Researcher: The target is a DUF2188 domain-containing protein from Rhodanobacter, and the binder is an antibody Fv.

Target: MEIFYIPLNADAKHGWTIPIPRDGEKQFATRLEALAFARKLAQEESSIKRENNYLCVEGGDRRWRLFTADLMPVAE

Starting design: VH: QITLKESGPTLVKPTQTLTLTCTFSGFSLFDDPGRASWIRQPPGKALEWLASIYVGVLKNYNPSLKSRLTVTKDTSKNQVVLTMTNMDPVDTATYYCARIDNSYLDYWGQGTLVTVSS VL: DIQMTQSPSSLSTSVGDRVTITCRASQDIDTKLAWYQQKPGKAPKLLIYDASRLQSGVASRFSGSGSGTDFTFTISSLQPEDVATYFCQQSFGSSWTFGQGTKLEIK

Predicted structure:
């Protein structure tokens, strides 16, 4: 099970860093590019592992929210 | 400095429900994705993972214990709560809470020994 | 459920010796493996994560390697304070499991 974390603000030196399962990491200058890449990874991992994989996104209200690879909200 | 502390009863009777609370200090569950696990260890035995909670909503349970376990988060109290029903003497163990960082347990509480006895 | 088998179950060796502990997974777990140290009466402490990465503040004599099913934990030169039980733990699936532990003692 993988969870890709997308913070609201970039790291000053590295922007947004997305780990790649089995293959290091990739850095992005924009949050939108990082999110799109993480979604692609979550979809690929869900296909390979037959398990749900997730995106965890920090919203403008500073709350973290969880989504499936299909961008469905994970709710209680 | 990040610390976790387990609190709850140290002695319960068979069939009773155990409720344990993990309190975070030096770190806010409100300002972080909020990720924690419960782990137990019978005296002199291996560690056994019980449950994990992510962002207060995604919950994973040990499949052999799933029907007996509930994990919840109370962000206002900076706490994670474990409930385990129908306690039995074989459930006697030290119970730990721990913080999850990238699927690993980087900070652990000191643990609390729970004895299940008549 | 993913089984984790540690070897050996116990080990007694001398200060300055190289220590090797292995952990085998019942299926491919990529690099989703951690090593913990537990001293008597204490909570476990994370030493190695993602199979080979050293946790911050952990001495450089500790190392890990492996991927897939076979993993190795090494202490390059055993110190007196390393007397403990060591556990591996997989985090590949949504259900996590620990190895049974390896008790390390000094002769």
């Amino acid at each position: 099970m993988e969870i890709f974390y997308i913070p609201l603000n970039a790291d000053a030196k590295h922007g947004w860093t997305i780990p790649i399962p089995r293959d290091g990491e990739k850095q992005f200058a924009t949050r939108l590019e990082a999110l799109a890449f993480a979604r692609k990874l979550a979809q690929e991992e869900s296909s390979i592992k037959r398990e749900n994989n997730y995106l965890c996104v920090e919203g403008g209200d500073r709350r973290w929210r969880l989504f499936t690879a299909d961008l469905m909200p994970v709710a209680e | 400095q990040i610390t976790l502390k387990e609190s709850g009863p140290t002695l319960v009777k068979p069939t009773q429900t155990l409720t344990l609370t993990c309190t975070f200090s030096g770190f806010s569950l409100f300002d972080d994705p909020g990720r924690a696990s419960w782990i137990r260890q019978p005296p002199g035995k291996a560690l056994e993972w019980l449950a994990s909670i992510y962002v207060g909503v995604l919950k994973n349970y040990n499949p052999s214990l799933k029907s007996r376990l509930t994990v919840t988060k109370d962000t206002s109290k900076n706490q994670v709560v474990l409930t385990m029903t129908n306690m039995d003497p074989v459930d006697t163990a030290t119970y730990y809470c721990a913080r999850i960082d990238n699927s690993y347990l980087d900070y652990w509480g000191q643990g609390t020994l729970v004895t299940v006895s008549s | 459920d993913i089984q984790m088998t540690q070897s050996p179950s116990s080990l007694s060796t001398s200060v300055g010796d190289r220590v090797t502990i292995t952990c085998r997974a019942s299926q491919d777990i990529d690099t989703k493996l951690a090593w913990y140290q537990q001293k008597p009466g204490k909570a476990p402490k994370l030493l190695i994560y993602d199979a080979s990465r050293l946790q911050s503040g952990v001495a450089s004599r500790f190392s890990g390697s492996g991927s897939g099913t076979d993993f190795t934990f090494t202490i390059s030169s055993l110190q007196p304070e390393d007397v403990a039980t060591y556990f591996c733990q997989q985090s590949f699936g949504s259900s996590w499991t620990f190895g049974q532990g390896t008790k390390l003692e000094i002769k």

Where does the antibody sit?

Modeller: VH covers a strand surface that includes target I3, Y5, Y54, W64 and L66. VL meets the charged target residues E2, R22 and K49, and both chains reach target M1. All structures here are predicted, and the outcomes are computed from their interfaces, not measured. Numbering is sequential along each chain, and binder residues carry a VH or VL label.

Researcher: What happens with VH D32L and P33L, in CDR-H1?

Modeller: The aspartate grazes target W64, and the proline rests against Y5 and W64. The variant ranks far worse than the start, which remains the baseline. It has no reliable pose. Losing proline's rigidity may unsettle the loop, though either mutation could be responsible.

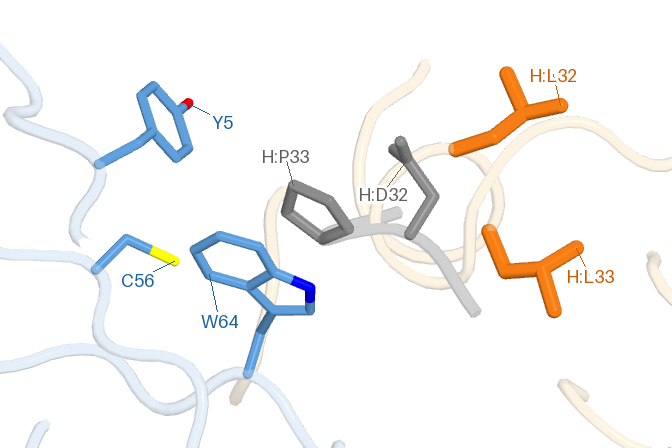
VH D32L and P33L overlaid on the baseline pose near target Y5, C56 and W64, with old side chains gray, new ones orange and target residues blue. These views use one predicted model apiece and draw its polar contacts as dashes; the discussion ignores those that don't recur across predictions.

Researcher: And VH D31Q, D32F and L58M?

Modeller: Both aspartates brush target W64, while the CDR-H2 leucine sits against target M1, Y54 and L66. This is a much poorer predicted binder. Its placement is uncertain, so contacts cannot separate the lost charges from the altered packing.

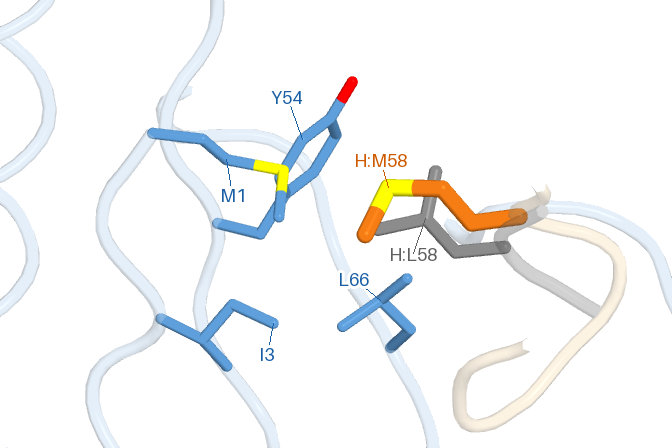
VH L58M beside target M1, I3, Y54 and L66.

Researcher: What about VH P33Y with VL G93Y and S94R?

Modeller: The proline contacts target Y5 and W64. In CDR-L3, the glycine skims M1 and E51, and the serine skims E51. The variant scores far below the baseline, without a dependable pose. Three larger side chains may crowd the interface.

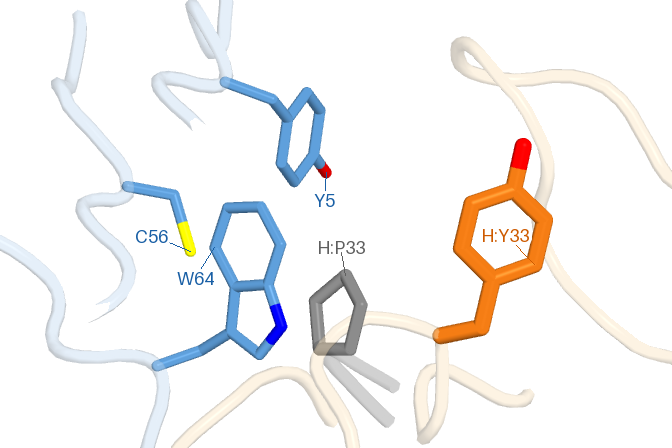
VH P33Y overlaid on the baseline pose near target Y5, C56 and W64.

Researcher: How do VH R35W, V55L and S103W fare?

Modeller: The arginine lies against target Y5 and hydrogen-bonds to it, the valine contacts W64, and the CDR-H3 serine hardly reaches M1. The combination ranks worse and cannot be placed confidently. Losing the arginine's hydrogen bond is one possible cause, and the bulk of two tryptophans is another.

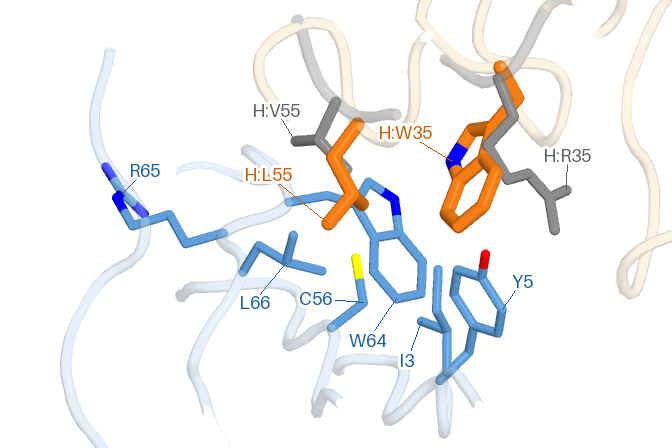
VH R35W and V55L overlaid on the baseline pose near target I3, Y5, C56 and W64.

Researcher: And VH V55L alone?

Modeller: This CDR-H2 valine leans on target W64. The mutation is predicted to improve binding and joins the baseline. Leucine keeps W64 and adds C56, probably because its longer nonpolar side chain fills the space better, although VL D30 loses its salt bridge to target K49. That points to the tryptophans as the previous variant's problem.

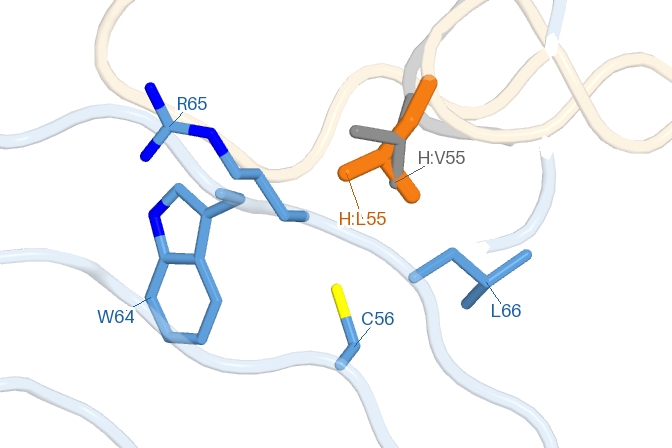
VH V55L beside target C56, W64, R65 and L66.

Researcher: What do VH P33G and L58A do?

Modeller: The proline meets target Y5 and W64, and the leucine meets target M1, Y54 and L66. The pair is strongly disfavored by the calculation, and no trustworthy pose emerges. Both mutations remove nonpolar surface, and glycine may also loosen the loop.

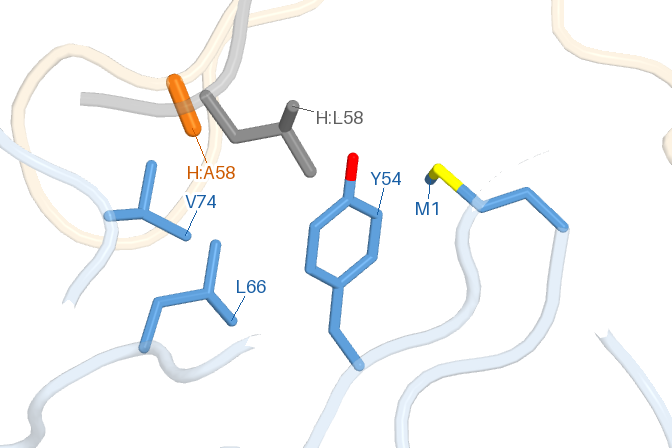
VH L58A overlaid on the baseline pose near target M1, Y54, L66 and V74.

Researcher: How about VH S103T with VL D30L?

Modeller: The serine grazes target M1. The CDR-L1 aspartate forms a salt bridge with target R22 but lies near the like-charged E45. The variant scores below the baseline. Threonine adds no contact, and leucine only brushes R22, E45 and K49, so losing the salt bridge probably outweighs any relief from repulsion.

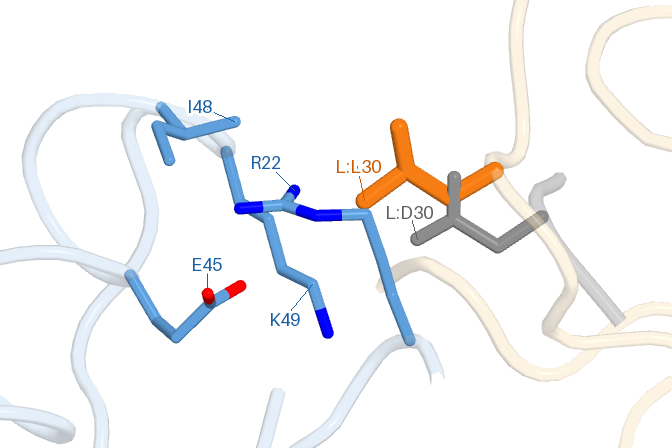
VL D30L beside target R22, E45, I48 and K49.

Researcher: What happens with VH V57N?

Modeller: This CDR-H2 valine nestles against target L66, V74, A75 and E76. The mutation is predicted to impair binding. Asparagine keeps only a faint contact with E76, suggesting that this patch suits a nonpolar side chain. The pose also shifts: target Y5 trades contact with VH P33 for VH L55, and VL D30 regains its bridge to target K49.

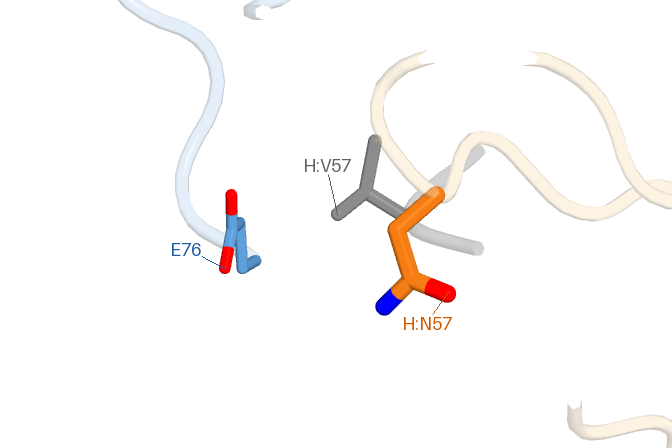
VH V57N near target E76, with the old binder overlaid on the new pose.

Researcher: And VH L55E, V57L and S103V together?

Modeller: The leucine covers target C56 and W64, the valine covers L66 and V74 through E76, and the serine skims M1. This ranks far worse, with its pose unresolved. A negative charge against a largely hydrophobic patch is a plausible cause, but its effect is not isolated.

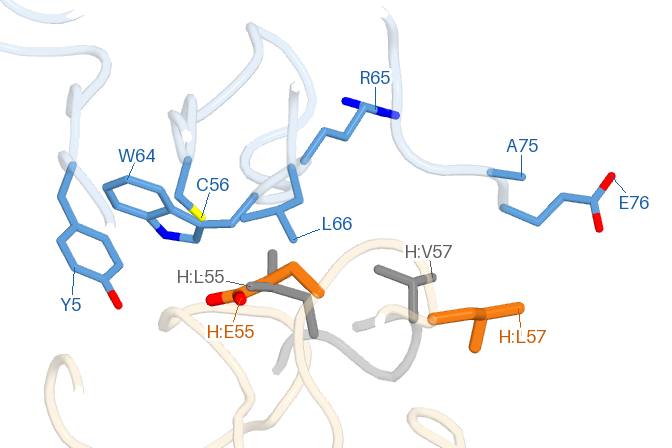
VH L55E and V57L beside target C56, W64, L66, A75 and E76.

Researcher: What about VH Y54F with VL S94N?

Modeller: The CDR-H2 tyrosine rests on target M1 and I3, and the serine lightly touches M1 and E51. The variant is a far poorer predicted binder. Both new residues keep those contacts, while VH V57 loses target V74. Such small differences do not explain so large a drop.

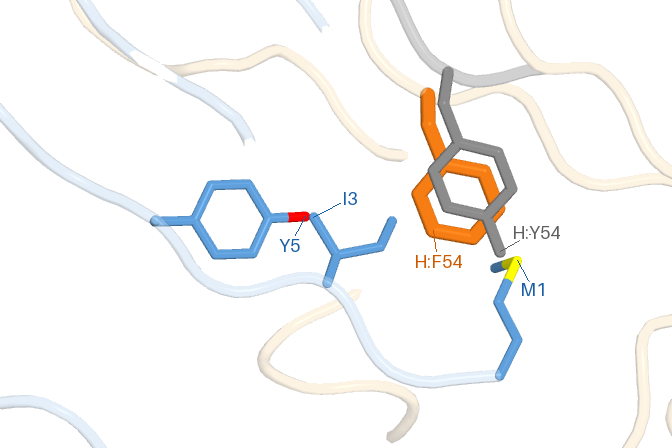
VH Y54F beside target M1, I3 and Y5.

Researcher: How do VL T31P and K32R fare, in CDR-L1?

Modeller: The threonine has no consistent target contact, and the lysine forms a salt bridge with target E2. The pair ranks better and is carried forward. Proline now lies against target R22, while arginine preserves the bridge. Added packing, a stiffer loop or arginine's broader charged group could each contribute.

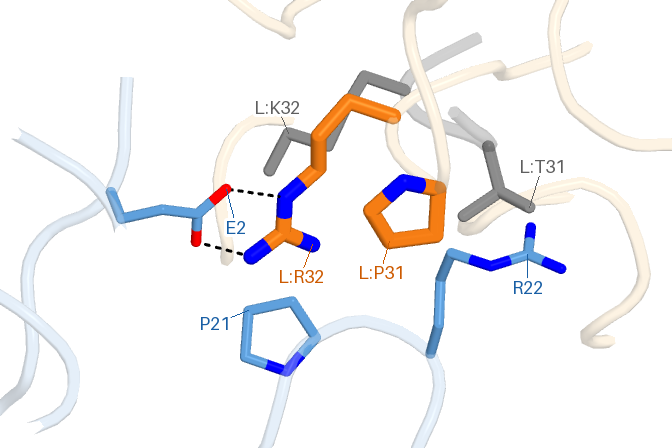
VL T31P and K32R beside target E2, P21 and R22.

Researcher: What does VL G93R do?

Modeller: In this baseline, the glycine's backbone hydrogen-bonds to the backbone of target M1. The mutation is disfavored by the calculation. Arginine contacts target K49 and E51 and bonds to the K49 backbone, and VL S94 settles against M1. However, the glycine's bond to M1 disappears, and here the gains may not cover that loss.

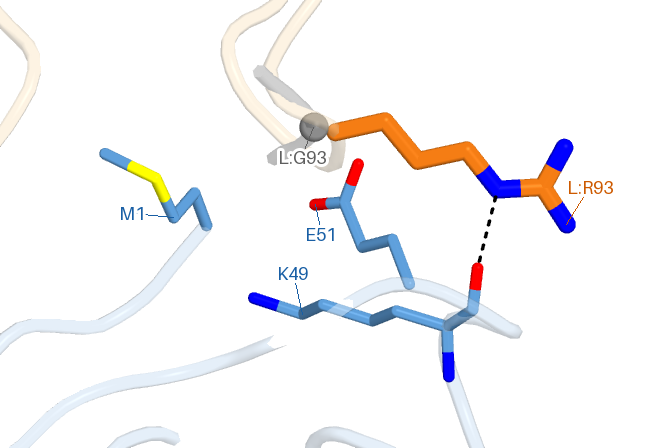
VL G93R beside target M1, K49 and E51.

Researcher: And VL R53K, F92Y and G93R?

Modeller: The CDR-L2 arginine brushes target G24. The phenylalanine and glycine both make backbone bonds to target M1, and the phenylalanine also contacts K49 through packing and a backbone hydrogen bond. The variant ranks about the same, so the baseline stays. Lysine makes no steady contact, tyrosine keeps phenylalanine's contacts, and VL R93 again trades M1 for K49 as VL S94 meets M1. The accompanying mutations seem to offset the new arginine's cost, though the contacts do not show how.

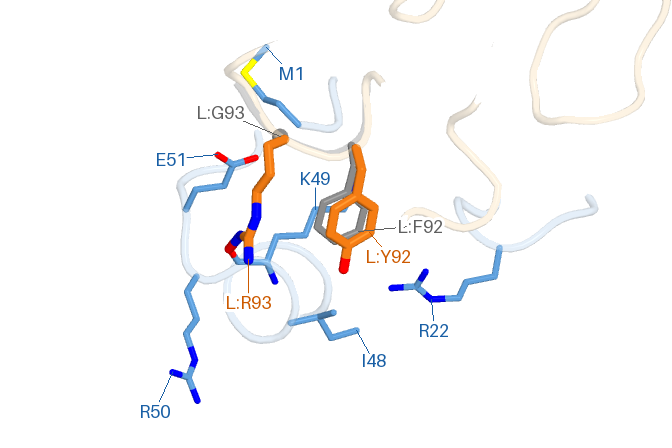
VL F92Y and G93R beside target M1, R22, K49 and E51.

Researcher: What about VH P33T by itself?

Modeller: The proline now touches target Y5, C56 and W64. Threonine scores far below it and yields no reliable pose. This single mutation shows that the prediction depends on the proline, probably because its ring both fits the aromatic patch and constrains CDR-H1.

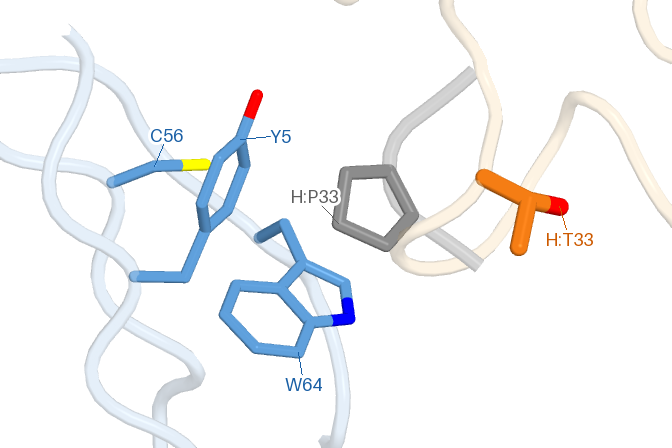
VH P33T overlaid on the baseline pose near target Y5, C56 and W64.

Researcher: How does VH R35G fare with VL G93R?

Modeller: VH R35 provides packing and a hydrogen bond to target Y5, and VL G93 bonds to the M1 backbone. The pair is predicted to impair binding severely, leaving the placement uncertain. Since VL G93R alone costs less, removing the VH arginine likely accounts for the further drop.

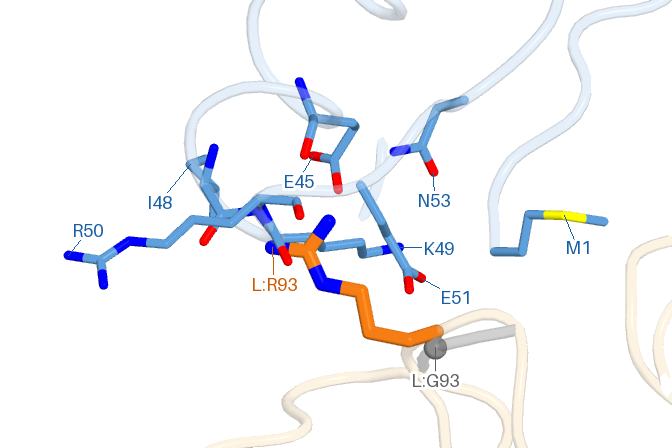
VL G93R overlaid on the baseline pose near target M1, K49 and E51.

Researcher: And VH P33S and L55F with VL D30K?

Modeller: The proline contacts target Y5, C56 and W64, the leucine spans C56 and W64 through L66, and the aspartate now only grazes R22. The variant ranks far worse, with no dependable pose. Proline loss could be enough, though a bulkier ring or a positive charge near target R22 may add to it.

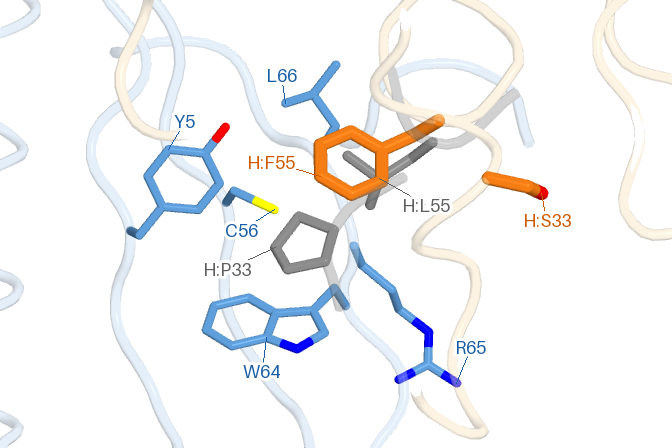
VH P33S and L55F beside target Y5, C56, W64, R65 and L66.

Researcher: What about VH D32S with VL F92Y and G93R?

Modeller: The aspartate skims target W64, the phenylalanine engages M1 and K49, and the glycine bonds to the M1 backbone. This variant is a better predicted binder and becomes the baseline. Serine and tyrosine keep their predecessors' contacts. VL R93 reaches target K49 and E51 and bonds to the K49 backbone, this time retaining the backbone bond to M1, which VL S94 also touches. Keeping both bonds may explain the gain. VH D32S cannot take sole credit, because the earlier variant with this VL pair also carries VL R53K.

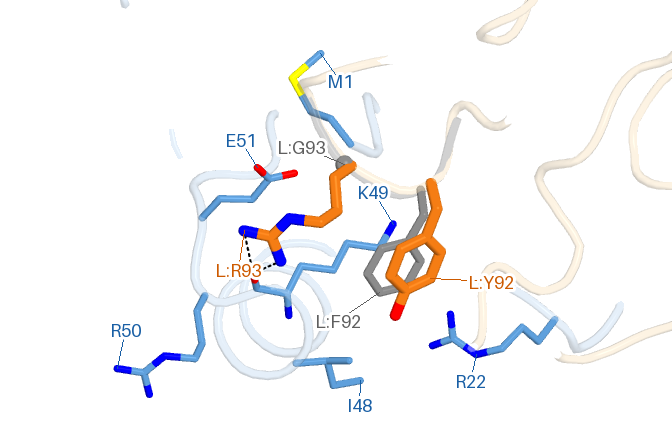
VL F92Y and G93R beside target M1, I48, K49, R50 and E51.

Researcher: Which design is best overall?

Modeller: The one carrying VH D32S and V55L with VL T31P, K32R, F92Y and G93R. It ranks far better than the start, and its interface is predicted with confidence.

Final design: VH: QITLKESGPTLVKPTQTLTLTCTFSGFSLFDSPGRASWIRQPPGKALEWLASIYLGVLKNYNPSLKSRLTVTKDTSKNQVVLTMTNMDPVDTATYYCARIDNSYLDYWGQGTLVTVSS VL: DIQMTQSPSSLSTSVGDRVTITCRASQDIDPRLAWYQQKPGKAPKLLIYDASRLQSGVASRFSGSGSGTDFTFTISSLQPEDVATYFCQQSYRSSWTFGQGTKLEIK

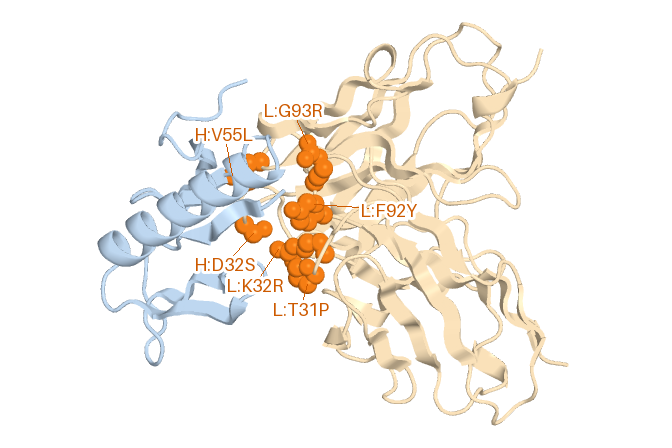
The whole final complex, with the target pale blue, the binder pale orange and side chains that differ from the start as orange spheres.

Researcher: What does this target want from a binder?

Modeller: From VH, the predictions favor close, mostly nonpolar packing: VH P33 against target Y5 and W64, VH L55 across C56 and W64 through L66, and VH V57 by V74 and E76. They also favor keeping VH R35 bonded to target Y5, and VH Y54 and L58 around target M1, although those three are only changed in combinations.

From VL, they favor proline at 31 against target R22, a positive side chain at 32 for target E2, and an aromatic residue at 92 against target K49, with CDR-L3 backbone bonds to target M1. Arginine at VL 93 is favored only in the combination that preserves its M1 bond.

The predictions argue against replacing VH P33 or putting polar asparagine at VH 57. With less certainty, they also disfavor a charge at VH 55, a smaller side chain at VH 58, losing VH R35 or VL D30, and even the conservative pairing of VH Y54F with VL S94N.